Biochemist: The target is the CheW-like domain of chemotaxis protein CheA from Listeria innocua serovar 6a: IIQSMLVATSERRYAVPLANVAEAITINPADIQHVHGKDLINYRETIIEVLDLGECFHETPLTDTDELLLLVVKNAKRTFGLIIKDIIGQREIVLKTLGGFFSESQIAFSGATILGDGRVVLILNLETF

The starting minibinder is: SVFKKNKQMMAKVLQNADSFRKEANREIKELKEETDEEDAELRALKIRMYNKFLDAVDEYGDKYENMSDAEKDKLYDKNLKALFQ

Structural biologist: Every structure and outcome here comes from computation, not from an experiment.

Biochemist: What does E23R/E41A/L83F do in the first round?

Structural biologist: Binder Glu23 hydrogen-bonds to the backbone of target Phe101 but lies near CheA's Glu104, a like charge. Binder Glu41 grazes CheA, and Leu83 has no stable contact. The variant is a slightly better predicted binder and becomes the incumbent. Arg23 rests on target Phe101 and forms a salt bridge with Glu104, while binder Ala41 and Phe83 only skim the surface. Charge pairing may help, but the three edits share the credit.

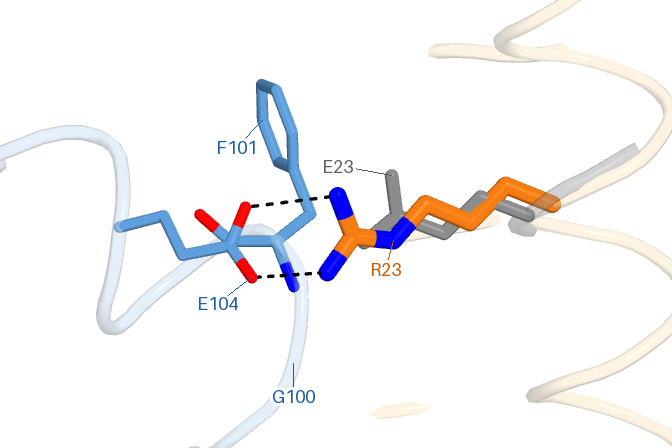
E23R beside target Gly100, Phe101 and Glu104, with the old side chain gray, the new one orange and target residues blue. These views use one predicted model apiece and draw its polar contacts as dashes; the text counts only contacts that most of the models share.

Biochemist: What about F3I/D55N/Y76D?

Structural biologist: Binder Phe3, in helix 1, lies against target Glu55 and Cys56; the other two make no lasting contact. This is a far poorer predicted binder, with no reliable placement on CheA. Replacing an aromatic ring with a charge at 76 might disturb the binder's fold, but no single edit can be blamed.

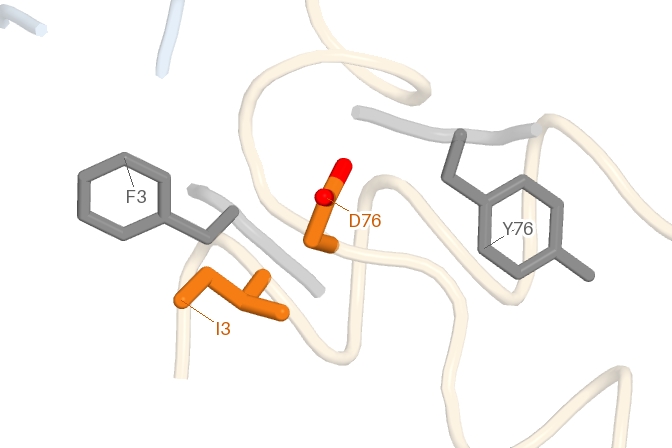
F3I and Y76D, with the old binder overlaid on the new pose and no target residue close enough to draw.

Biochemist: And Y50V, in helix 3?

Structural biologist: Binder Tyr50 contacts target Phe101 and Phe102 and hydrogen-bonds to Phe101's backbone. Valine makes a poorer predicted binder. It touches both residues but cannot make the bond, and binder Met9 loses target Phe101 and Ile107. Tyrosine's reach and hydroxyl probably both matter.

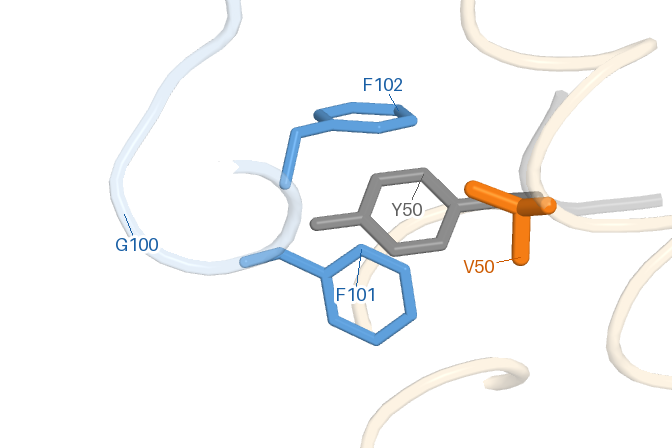
Y50V with target Gly100, Phe101 and Phe102.

Biochemist: Suppose R23E removes helix 2's salt bridge to target Glu104?

Structural biologist: Predicted binding is about the same, so the incumbent keeps arginine. Glu23 merely brushes target Gly100, suggesting that the bridge adds little in this sequence.

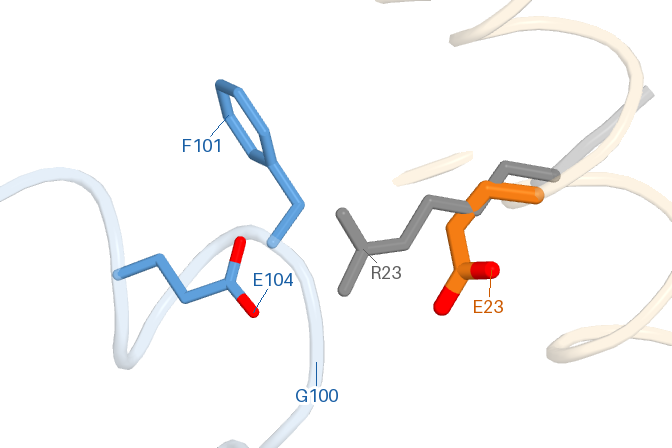
R23E with target Gly100, Phe101 and Glu104.

Biochemist: In binder helix 4, Leu80 leans on target His58. How does L80H fare?

Structural biologist: It is neither a better nor a poorer predicted binder. His80 keeps the contact and adds hydrogen bonds to target His58, but binder Phe84 loses target Arg12 and Phe57. The gains and losses may cancel.

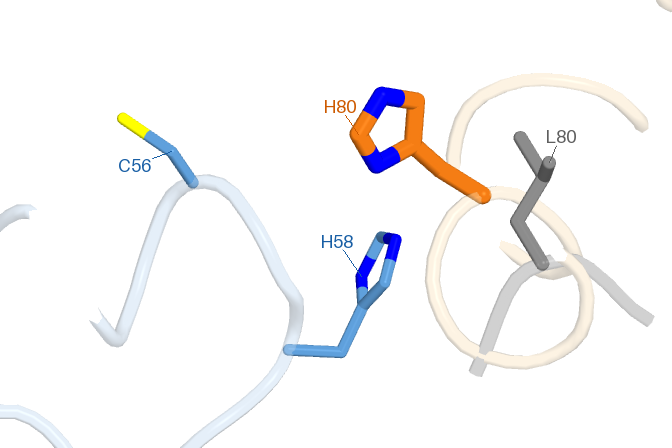
L80H with target Cys56 and His58.

Biochemist: What happens with F84Q?

Structural biologist: Binder Phe84 sits against target Phe57, His58 and Phe109, with a backbone hydrogen bond to Arg12. Glutamine gives a comparable predicted binder and is not kept. It retains that bond, lies along target Arg12 and bonds to Phe57's backbone, so polar contacts may compensate for the ring.

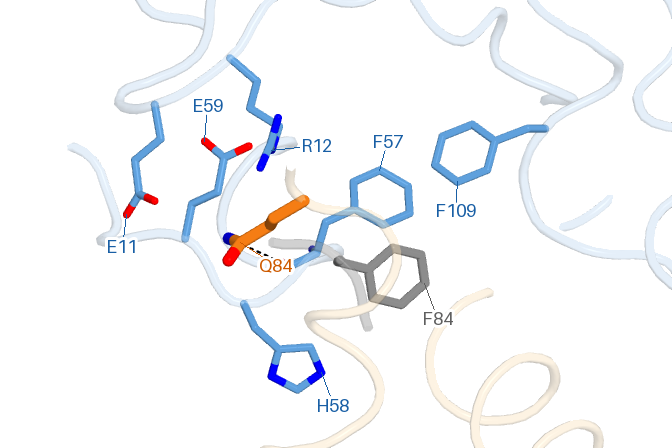
F84Q with target Arg12, Phe57, His58 and Phe109.

Biochemist: And F3I alone, where the ring meets target Glu55 and Cys56?

Structural biologist: That is a better predicted binder and the new incumbent. Ile3 stays on target Cys56, and binder Lys5 gains a hydrogen bond to the backbone of target Thr128. The smaller side chain may let helix 1 settle. This also points to D55N, Y76D or the combination as the earlier trouble.

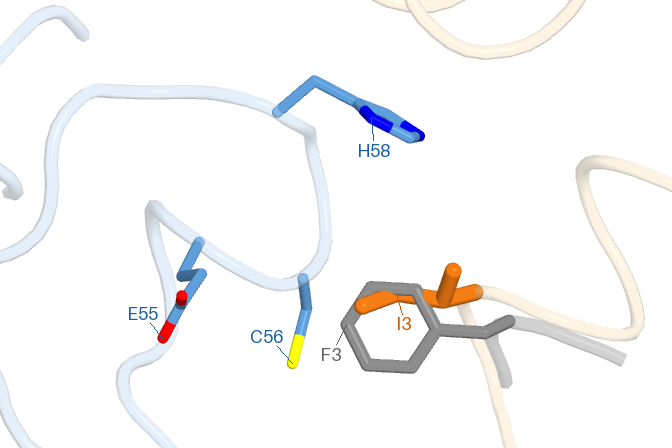
F3I with target Glu55, Cys56 and His58.

Biochemist: What if F84V takes the ring away from target Phe57, His58 and Phe109?

Structural biologist: The result is a poorer predicted binder. Val84 touches target Arg12 and Phe57 but misses His58 and Phe109. It seems to offer neither phenylalanine's coverage nor glutamine's compensating bond.

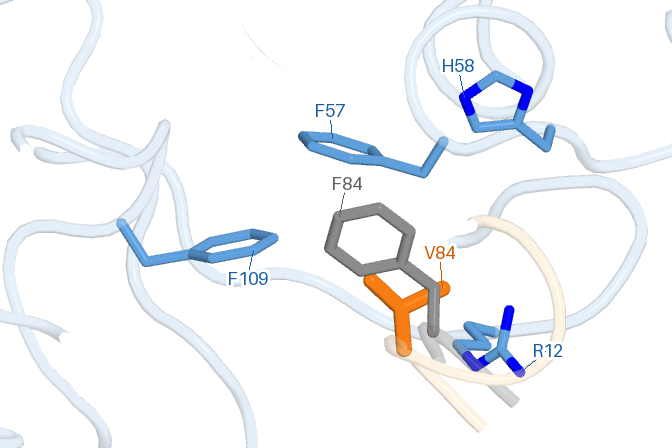
F84V with target Arg12, Phe57, His58 and Phe109.

Biochemist: Binder Arg23 still meets target Phe101 and Glu104. What does R23E do with Ile3 in place?

Structural biologist: Here it yields a poorer predicted binder. Glu23 lies close to target Glu104, so repulsion is a plausible cause. The two were not close in the earlier reversal, which may explain why that one made no difference.

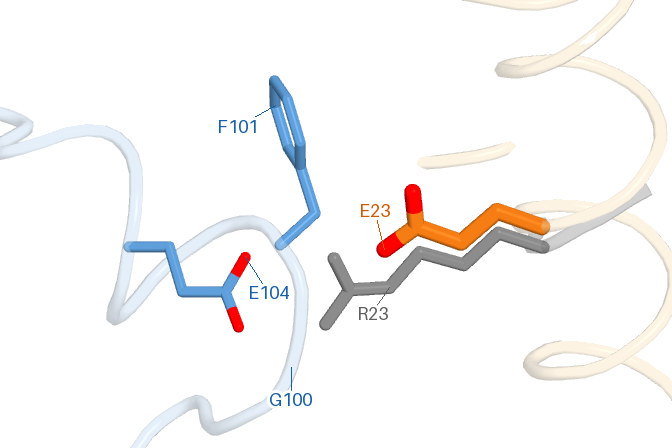
R23E near target Gly100, Phe101 and Glu104.

Biochemist: How about F53M, in helix 3?

Structural biologist: Binder Phe53 touches target Phe101 and Phe102. Methionine gives a better predicted binder, which takes over as incumbent. Yet Met53 has no persistent target contact, so the contacts do not explain the gain. Relief of crowding among the rings is only a guess.

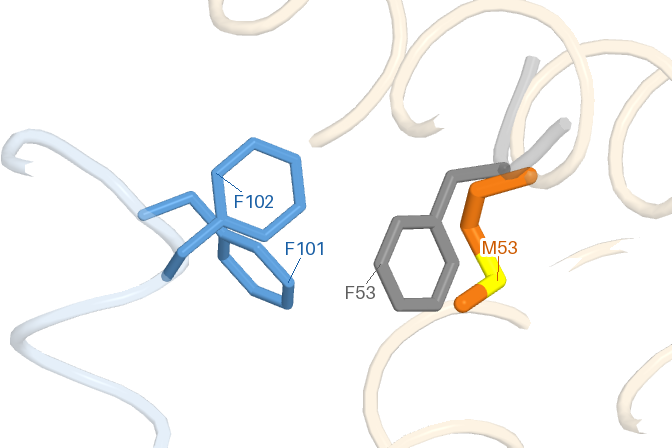
F53M with target Phe101 and Phe102.

Biochemist: What does R23Y do, given arginine's pairing with target Glu104?

Structural biologist: Predicted binding holds level, and arginine stays. Tyr23 rests on target Phe101 and bonds to its backbone, while binder Tyr50 loses its own bond there. Contact with Phe101 apparently can stand in for the salt bridge.

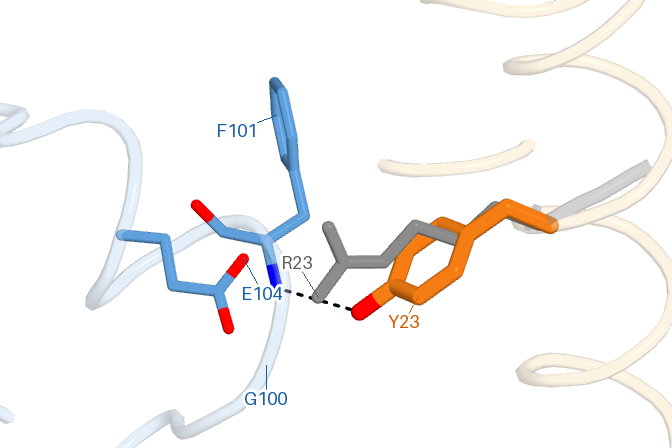
R23Y with target Gly100, Phe101 and Glu104.

Biochemist: Binder Leu42, early in helix 3, lies against target Lys96. What comes of L42W?

Structural biologist: A far poorer predicted binder, without a trustworthy pose from which to read contacts. The bulky indole probably does not fit where leucine does.

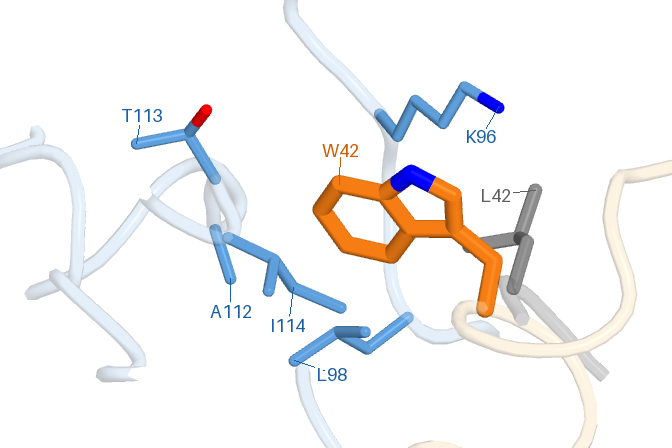
L42W, with the old binder overlaid on the new pose, near target Lys96, Leu98, Ala112 and Ile114.

Biochemist: And K46W, one turn along?

Structural biologist: Binder Lys46 contacts target Leu98 and hydrogen-bonds to its backbone. With tryptophan, the design is a poorer predicted binder. Trp46 reaches target Leu98, Phe102 and Phe109 and bonds to Gly99's backbone, but binder Val2, Met9 and Leu45 each lose a contact. Accommodating the ring may shift the rest of the interface.

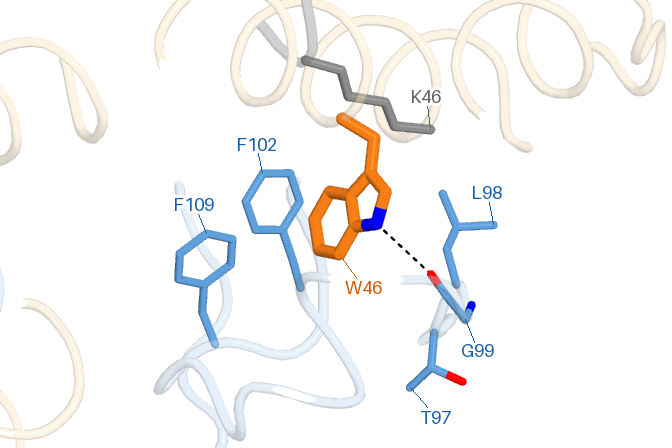
K46W with target Leu98, Gly99, Phe102 and Phe109.

Biochemist: In the same helix, Met49 rests on target Phe102. How does M49Y turn out?

Structural biologist: It is a far poorer predicted binder. Tyr49 touches target Phe101 and Phe102 and bonds to Gln106, yet binder Val2 loses target Phe57 and Phe129, and binder Lys5 loses its hydrogen bond. The rigid ring seems to gain local contacts at helix 1's expense.

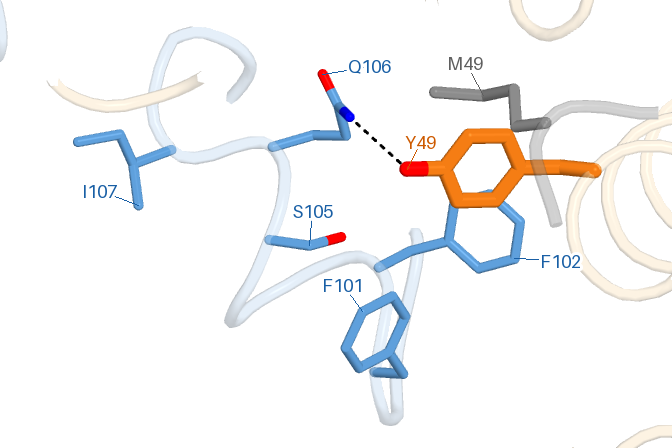
M49Y with target Phe101, Phe102 and Gln106.

Biochemist: What about K5Y, replacing the lysine bonded to target Thr128's backbone?

Structural biologist: This round also gives a far poorer predicted binder. Tyr5 lies against target Gln106 and Thr128 without that bond. Binder Ser1 picks up contacts while Val2, Ile3 and Met9 lose some, suggesting that helix 1 is displaced.

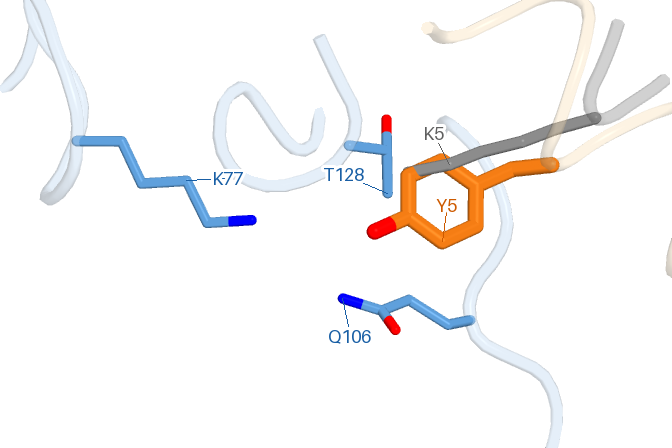
K5Y with target Lys77, Gln106 and Thr128.

Biochemist: With Met53 in the incumbent, what if R23E again breaks the bridge to target Glu104?

Structural biologist: It is probably a poorer predicted binder, though that is uncertain. Glu23 again sits near target Glu104, consistent with a charge penalty that depends on the surrounding sequence.

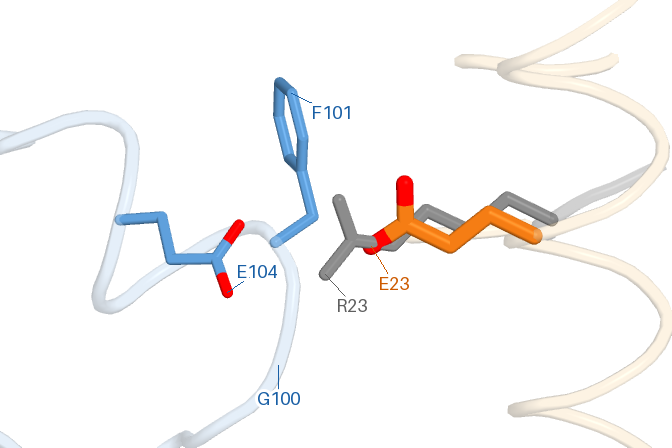
R23E beside target Gly100, Phe101 and Glu104.

Biochemist: And R23W, where arginine touches target Phe101 and Glu104?

Structural biologist: The two are roughly equal predicted binders, so the incumbent stands. Trp23 spreads over target Gly100, Phe101 and Glu104. This site appears to have room for a ring, with packing replacing the charge pair.

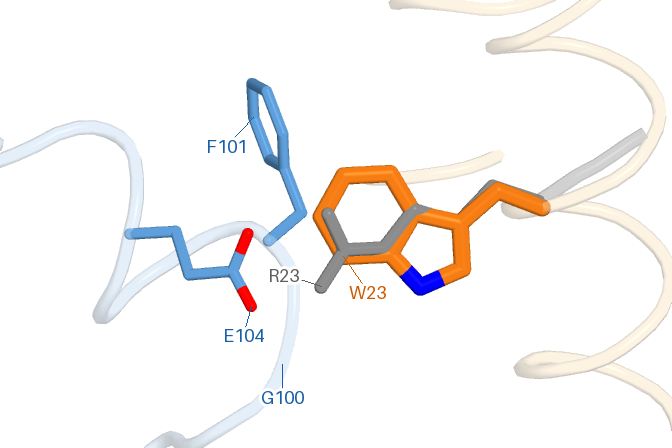
R23W with target Gly100, Phe101 and Glu104.

Biochemist: How does K46Q affect the binder's contact with target Leu98?

Structural biologist: Predicted binding hardly moves, and lysine is retained. Gln46 still bonds to target Leu98's backbone. Taken with the tryptophan result, that suggests a slender hydrogen-bond donor matters more than a positive charge.

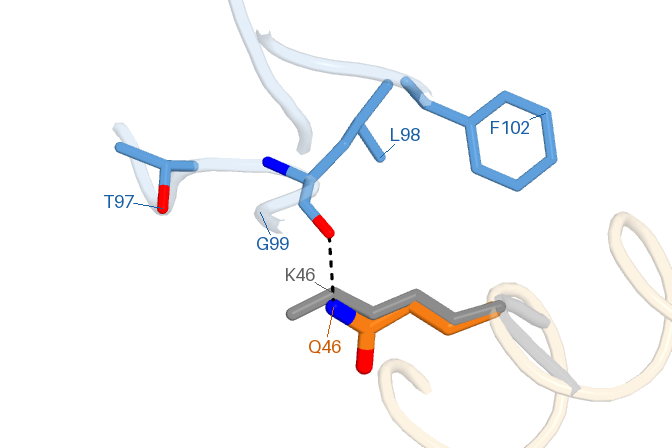
K46Q with target Thr97, Leu98, Gly99 and Phe102.

Biochemist: Asp39, in a binder loop, forms a salt bridge with target Lys96. What does D39E do?

Structural biologist: It makes an equivalent predicted binder and is not adopted. Glu39 preserves both contact and bridge, so either acid seems able to reach.

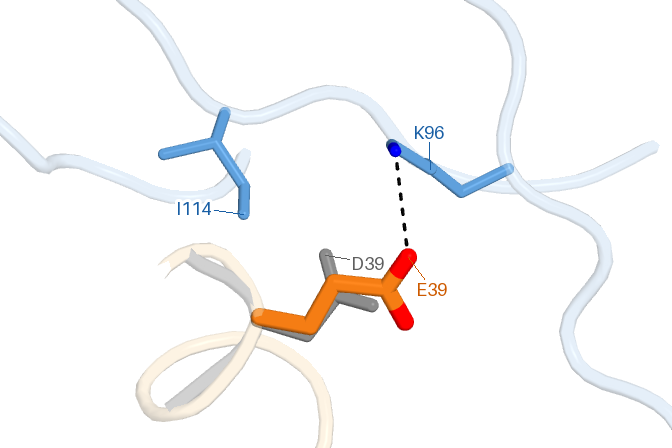
D39E with target Lys96 and Ile114.

Biochemist: Which design is best overall?

Structural biologist: The one carrying F3I/E23R/E41A/F53M/L83F, a far better predicted binder than the start, with moderate confidence in its modelled interface: SVIKKNKQMMAKVLQNADSFRKRANREIKELKEETDEEDAALRALKIRMYNKMLDAVDEYGDKYENMSDAEKDKLYDKNLKAFFQ

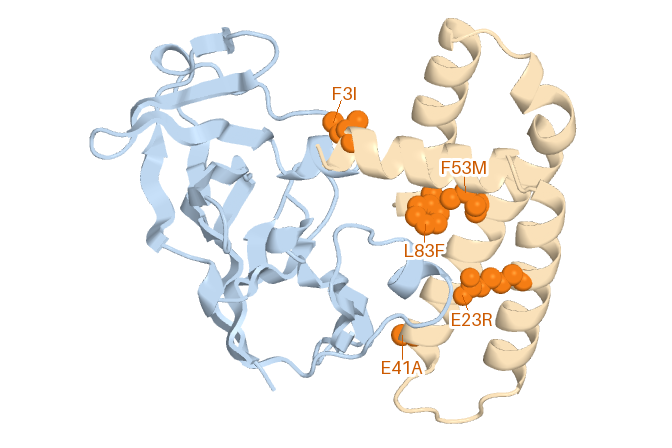
The final complex, with the target pale blue, the binder pale orange and side chains that differ from the start as orange spheres.

Biochemist: So what does this target want from a binder?

Structural biologist: The predictions favor hydrophobic cover for target Phe101 and Phe102, supplied by binder Met9, Val13, Phe20, Met49, Tyr50 and Phe83, with Tyr50 also bonding to the target backbone. Nearby, methionine is preferred to phenylalanine at binder position 53.

Around target Cys56, Phe57 and His58, they favor compact Val2 and Ile3 on the binder, plus a ring or hydrogen-bonding glutamine at 84. Slender donors at binder positions 5 and 46 engage the target backbone, and an acid at 39 pairs with target Lys96. Binder position 23 accepts arginine or a large aromatic, whereas glutamate can be a liability beside target Glu104.

They disfavor valine at binder positions 50 and 84, and bulky aromatics at 5, 42, 46 and 49, where even added local contacts can accompany weaker predicted binding.